# Side-chain changes in a minibinder against an Arthrobacter single-stranded DNA-binding protein

The target is single-stranded DNA-binding protein from Arthrobacter.

Target sequence: MSNVANTGTLIGRLAKDPKAFMNTDGSRKVLFTLFVDRAYKGADNKTISDAISLEAFVGNKTQGLGPYELVHQGDLVAVNTHIEQMPYKAKDTGETVYPAPKIVIDEIKFLESRTVTQTRMARRTAETAPAAEGAAAQAAPADQGADYNNDAPFGAPVAG

Starting binder sequence: GVEIIVVSDEDRPDFELFFRAMMLLEAYYYLLIKYGQTDIDNYEAKEAIRELEKLLEKEKIRKYFEKSDEGEEILEIIEYFKSQ

The predicted pose of the binder on its target:
């Protein structure tokens, strides 16, 4: 349930595969970077994107990473978010540190079909495997990423 | 496959900052070099490098970085931004 006083939405593509940490109680924190297009273009009519740092929480009763287990570099997603300031005490000095606020994911939706995301991931795996490297070079891999299931809300897709 | 990283409670804040710095640095490099976004503010990339280098002074972070698959790529990215 969103808090109307503190809610947002971001739509974009993942810059890299996520990273996850296990907390002592078995819960996980998942780190994301999302490329989000600005509403305006640059001087030469090129898309301008920001790299937005996000995080998500996965409870200790969830097996694996829940919905975040299926998210990979290049995937187009929509996230509902909120912003949290997370002060902490520096262990070297004992002083309270007030870092930049964190953007926390409350819900994620995949905006491409499972076929598109699985095809992208399979192509990446083939391109990074030594035995399959020659086969991947024959394909025109980046162009295949276009998806008819859902038009991207921003211009060109991020390679992935 | 997302890898789940297990570190002690004491080390986790430093490792989170470390991964965040690497992820942000990779993201800015990708926008600049791979997508030709010349409007990238190099200040943010250089700040990520400063934080990463500070964290690499810590032995546990450095040992992880030296064993990681992405460590060599990150070093190349650092050299790119420093040569600017």
């Amino acid at each position: 349930m969103s808090n109307v006083a503190n809610t947002g939405t971001l739509i974009g593509r993942l810059a890299k595969d996520p990273k996850a940490f296990m907390n002592t109680d078995g819960s996980r924190k998942v780190l994301f970077t999302l490329f989000v297009d600005r509403a305006y273009k640059g001087a030469d009519n090129k898309t301008i994107s920001d790299a937005i740092s996000l995080e998500a929480f996965v409870g200790n009763k969830t097996q694996g990473l829940g919905p975040y287990e299926l998210v990979h570099q290049g995937d187009l997603v929509a996230v509902n978010t909120h912003i949290e300031q997370m002060p902490y005490k520096a262990k070297d000095t004992g002083e309270t540190v007030y870092p930049a606020p964190k953007i926390v994911i409350d819900e994620i939706k995949f905006l491409e079909s499972r076929t598109v995301t699985q095809t992208r991931m399979a192509r990446r795996t083939a391109e990074t495997a030594p035995a399959a490297e020659g086969a991947a070079a024959q394909a025109a891999p980046a162009d295949q990423g276009a998806d008819y299931n859902n038009d991207a809300p921003f211009g060109a897709p991020v390679a992935g | 496959g997302v890898e789940i990283i297990v570190v002690s409670d004491e080390d986790r804040p430093d490792f989170e900052l470390f991964f965040r710095a690497m992820m942000l640095l990779e993201a800015y490099y990708y926008l600049l070099i791979k997508y030709g976004q010349t409007d990238i503010d190099n200040y943010e990339a250089k700040e990520a490098i400063r934080e990463l280098e500070k964290l690499l002074e810590k032995e546990k972070i450095r040992k992880y970085f030296e064993k990681s698959d992405e460590g060599e790529e990150i070093l190349e990215i650092i050299e790119y931004f420093k040569s600017q």

None of these binders has been made or assayed, so every structure and binding effect is a prediction.

## The first helix and the target's strands

Step 1 is E16L, and the variant is predicted to bind much more weakly than the starting design. Glu16, in the binder's first helix, lies against target Phe21 and Lys29 and forms a salt bridge with that lysine. Leucine could supply nonpolar contact but cannot pair with a charge, so the missing salt bridge is a likely cause. The variant cannot be placed reliably on the target, which leaves its contacts unknown. Glu16 stays.

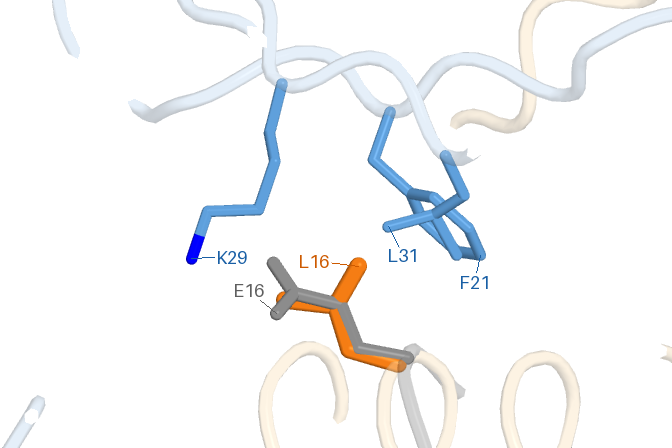
E16L beside target Phe21, Lys29 and Leu31, with the old side chain in gray, the new one in orange and target residues in blue. These views use one predicted model apiece and draw its polar contacts as dashes; the text follows the consensus of the predictions, so the two can differ.

Step 2, F19R+R20K, also makes predicted binding far weaker. In the same helix, binder Phe19 rests on target Lys19 and Phe21. Binder Arg20 lies across target Leu31 and Ser53 and hydrogen-bonds to the target backbone at Phe32 and Leu54. Again no dependable bound arrangement emerges. Arginine at position 19 may be repelled by target Lys19, while lysine at 20 lacks the broad guanidinium group suited to bridging backbone sites. Either change could be responsible, and neither is kept.

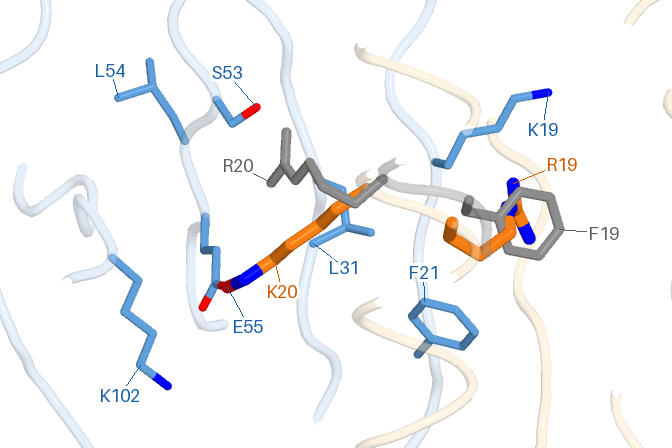
F19R+R20K among target residues including Lys19, Phe21, Leu31, Ser53 and Leu54.

In step 3, R20M+Q37S is predicted to destabilize the complex greatly. Binder Met20 touches target Leu31 and Glu55 but cannot make arginine's hydrogen bonds. In the loop after the helix, binder Gln37 contacts target Ile48 and Ser49 and hydrogen-bonds to the latter's backbone, whereas the shorter serine holds no lasting contact. Binder Arg12 also loses its hydrogen bond to the backbone of target Met22. With several links gone at once, the blame cannot be divided, and the pair is dropped.

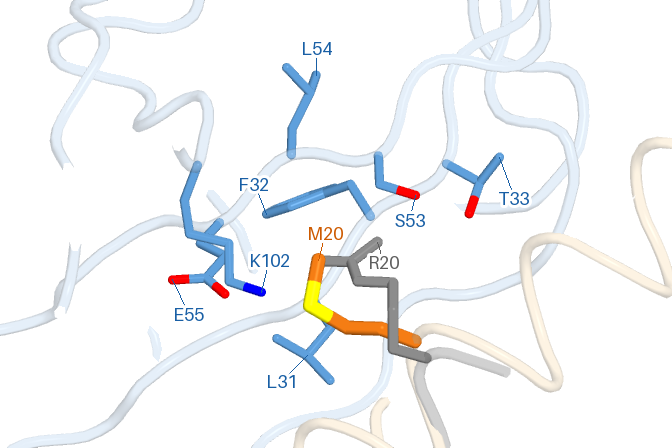
R20M with target Leu31, Phe32, Ser53, Leu54 and Glu55.

Step 4, Y30W, leaves predicted binding about the same. Binder Tyr30, in the first helix, only grazes target Phe35 and Gln73, and the larger tryptophan settles against that phenylalanine. Meanwhile, the hydrogen bond from binder Arg12 to target Met22 disappears again. The effects may cancel or both be small, and losing that bond alone seems unlikely to explain step 3. The starting design remains the best design so far.

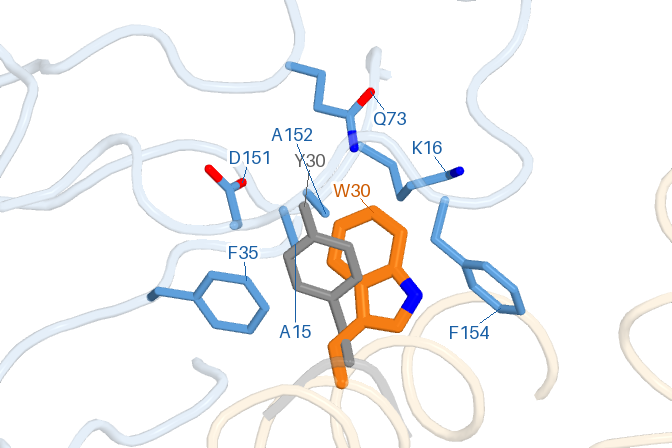
Y30W near target residues including Lys16, Phe35 and Gln73.

## The N-terminal segment and the far end of the first helix

With I5Q in step 5, predicted binding is much weaker. Binder Ile5 belongs to an N-terminal segment whose backbone hydrogen-bonds to the backbone of target Ala20 and Met22, and it leans on target Phe21. Glutamine retains all of this, and binder Ile4 even gains contacts with target Ala20 and Phe21, so lost contacts do not explain the result. A polar amide is probably a poorer partner for the aromatic ring than a hydrocarbon is. Binder Arg12 also ends up near target Lys29, bringing positive charges together. The change is discarded.

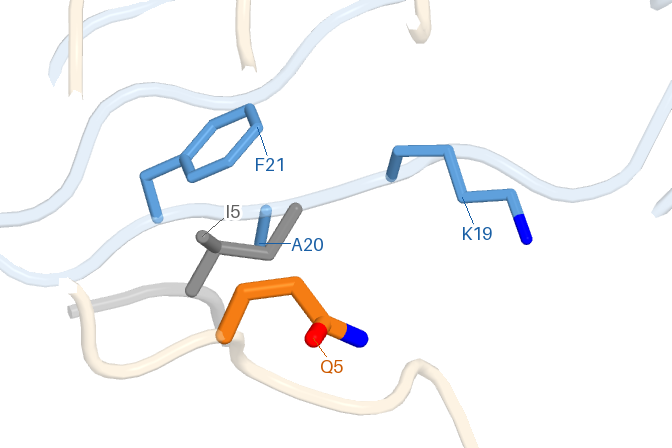
I5Q alongside target Lys19, Ala20 and Phe21.

Step 6 is Y35R, and this design is predicted to bind more tightly. At the far end of the first helix, binder Tyr35 has no consistent partner on the target. Arginine there hydrogen-bonds to target Ser49, and a salt bridge appears between binder Asp39 and target Arg38. The long, flexible side chain seems to reach a polar group that tyrosine does not, although some of the benefit may come through the new salt bridge. This becomes the best design so far.

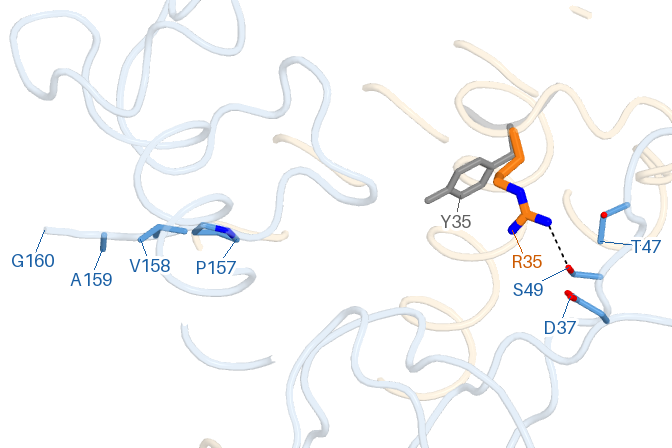
Y35R with target residues including Asp37, Thr47 and Ser49.

Step 7 applies R20Y+R35K to that design, and predicted binding weakens. Binder Tyr20 still covers target Leu31 and Ser53, but it hydrogen-bonds to target Glu55 in place of the Phe32 and Leu54 backbone. Binder Lys35 fails to hold target Ser49, so positive charge alone seems insufficient for that contact. The binder's Asp39 salt bridge goes too, as does the contact between binder Met23 and target Lys19. The two changes cannot be weighed separately, and both arginines stay.

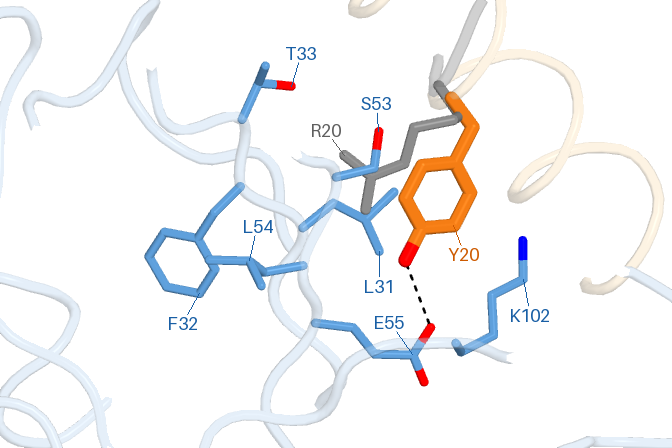
R20Y facing target Leu31, Phe32, Ser53, Leu54 and Glu55.

## Around target Lys16, Lys19 and Phe21

E26Q, in step 8, has little effect on predicted binding. In the best design so far, Glu26 of the binder's first helix touches target Lys16 and forms a salt bridge with it. Glutamine keeps the contact without the charge, and binder Glu73 takes up a salt bridge with the same lysine. That handover may be why neutralizing this glutamate costs so little. The change is not carried forward.

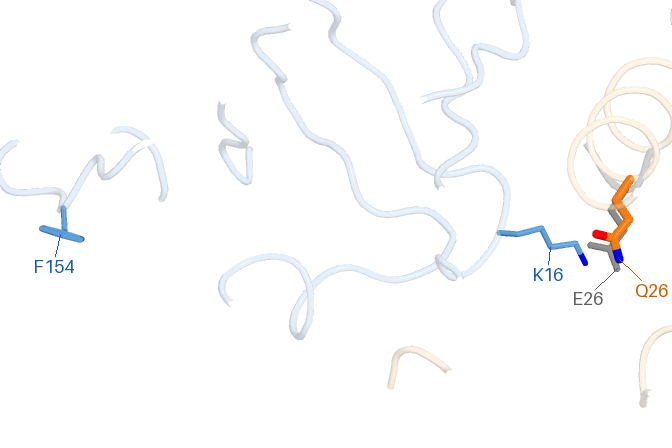
E26Q next to target Lys16 and Phe154.

Step 9, I5F, is predicted to bind about as tightly as the best design so far. Phenylalanine preserves the backbone hydrogen bonds to target Ala20 and Met22 and the contact with target Phe21. Nearby, binder Val2 loses touch with target Lys19, and binder Glu3 gives up its salt bridge to that lysine and its backbone hydrogen bond to target Ala20. Read together with I5Q, this suggests that position 5 needs a nonpolar side chain but allows some freedom of shape. Ile5 is retained.

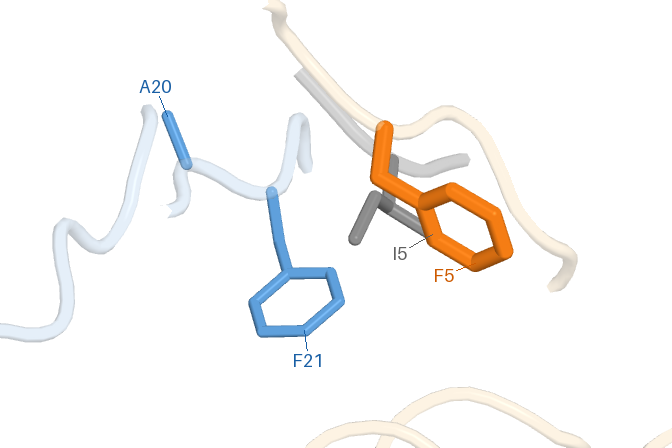
I5F beside target Ala20 and Phe21.

In step 10, F19V+D39E is predicted to stabilize the complex. Although smaller than phenylalanine, binder Val19 keeps the contacts with target Lys19 and Phe21 and adds target Leu31. Binder Val7 now reaches target Phe21 as well, while binder Met23 loses target Lys19. In the loop, binder Glu39 lies against target Ile48, replacing aspartate's salt bridge to target Arg38. Valine may let the helix seat more snugly, and glutamate's extra methylene may suit the isoleucine, but neither change is tried alone. Both join Y35R in the new best design so far.

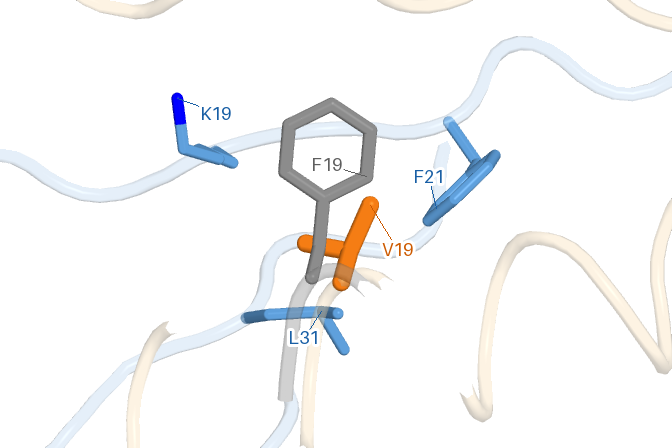
F19V with target Lys19, Phe21 and Leu31.

## The edges of the interface and the loop after the first helix

Step 11 is I4V, with predicted binding essentially unchanged. In the binder's N-terminal segment, both isoleucine and valine rest on target Met22. Both are nonpolar and beta-branched, and the extra carbon of isoleucine apparently adds little. The design keeps Ile4.

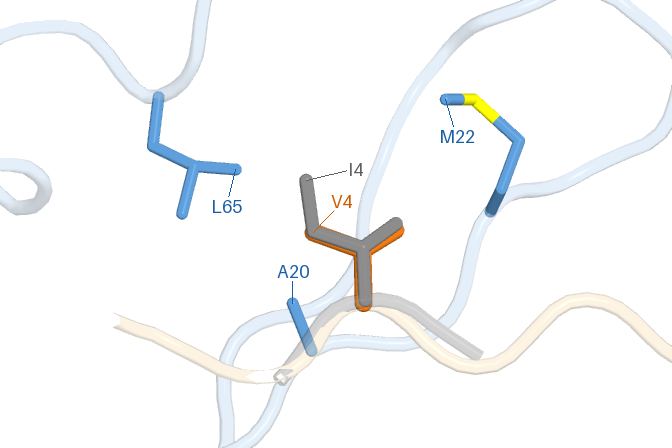
I4V near target Ala20, Met22 and Leu65.

The charge reversal E10K in step 12 is predicted to leave the complex about as stable as before. Binder Glu10, near the start of the first helix, has no persistent target contact in the best design so far, and lysine merely brushes target Lys91. The position is probably too peripheral for its charge to matter much. The change is set aside.

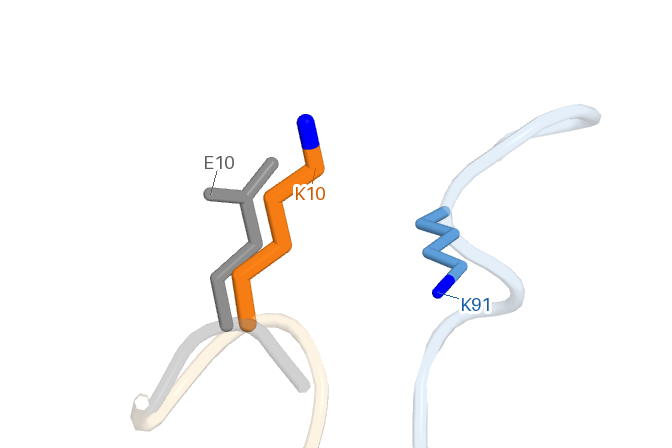
E10K with target Lys91.

Step 13, Q37I+E39S, is predicted to bind far more weakly. Both original loop residues of the binder touch target Ile48, and Gln37 also contacts target Ser49 and hydrogen-bonds to its backbone. An isoleucine side chain cannot form that bond, and serine at 39 may be too short to reach the target. This is inference, since the variant has no trustworthy placement. Both variants that replace Gln37 fare badly, though each carries a second change. The pair is rejected.

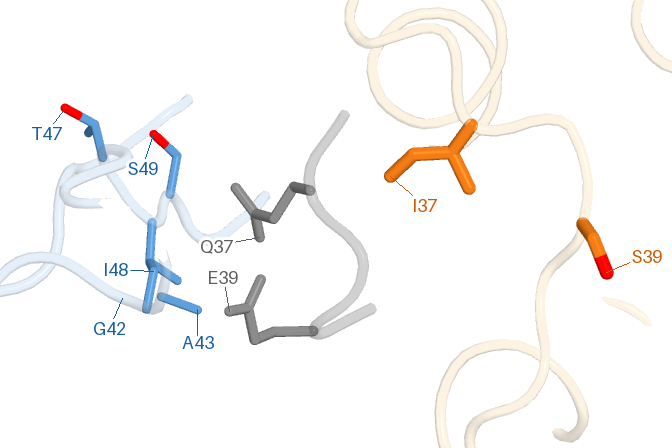
Q37I+E39S laid onto the earlier design's pose, near target residues including Thr47, Ile48 and Ser49.

For L24R+E73M in step 14, predicted binding holds roughly level. Binder Leu24, in the first helix, skims target Ala51 and Ser53, and arginine there only skims the serine. Binder Glu73, in the fourth helix, has a marginal contact with target Lys16 that methionine does not maintain. Neither position appears to contribute much in this design, and neither change is adopted.

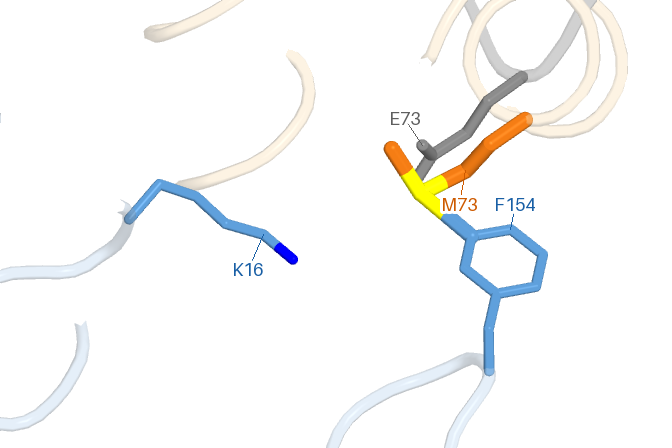
E73M with target Lys16 and Phe154.

Step 15, I40V, makes no appreciable difference to predicted binding. This binder loop position has no stable contact with the target as either isoleucine or valine, which fits the indifference to a small, conservative trim. Ile40 stays.

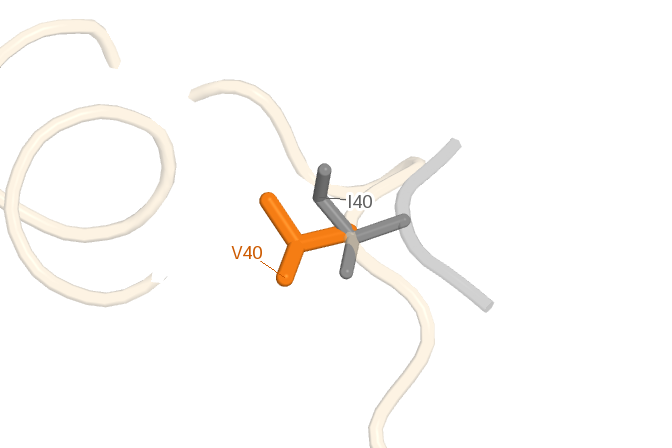
I40V, with no target residue close enough to be drawn.

## The whole interface

The best design overall comes from step 10 and carries F19V+Y35R+D39E. It is predicted to bind much more tightly than the starting design, and its interface is modelled with confidence.

Final binder sequence: GVEIIVVSDEDRPDFELFVRAMMLLEAYYYLLIKRGQTEIDNYEAKEAIRELEKLLEKEKIRKYFEKSDEGEEILEIIEYFKSQ

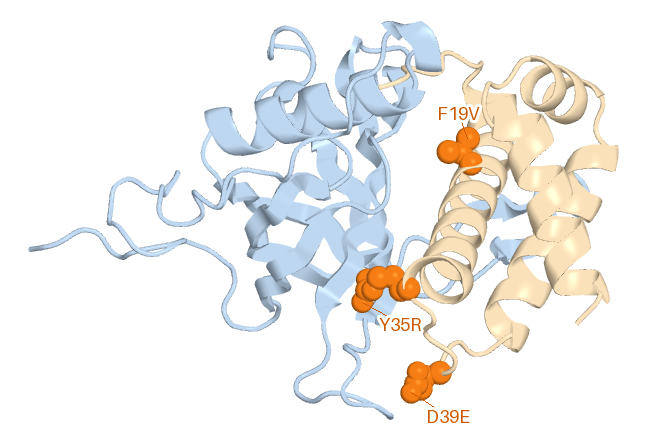
The final complex, with the target in pale blue, the binder in pale orange and the side chains changed by F19V+Y35R+D39E as orange spheres.

The predictions favor a binder that pairs its N-terminal backbone with target Ala20 and Met22 and surrounds target Phe21 with nonpolar side chains, here binder Ile5, Val7, Phe15 and Val19. Position 5 accepts isoleucine or phenylalanine. Further along the helix, binder Met23, Ala27, Tyr28, Tyr30 and Leu31 cover the target surface around Leu31, Phe32, Phe35 and Ala51, although of these only position 30 is varied.

They also favor polar side chains with the reach to meet specific partners. The clearest cases are glutamate at binder position 16 for target Lys29 and arginine at 35 for target Ser49. Binder Arg20 and Gln37, which hydrogen-bond to the target backbone, look worth keeping, as does Val19 combined with Glu39, but that evidence comes from paired changes.

The changes to avoid are a polar residue such as glutamine at binder position 5, a nonpolar one such as leucine at 16, and probably a positive charge at 19 or anything that removes the hydrogen bonds made by 20 and 37. The substitutions tried at binder positions 4, 10, 24, 26, 30, 40 and 73 are tolerated but bring no clear gain in predicted binding.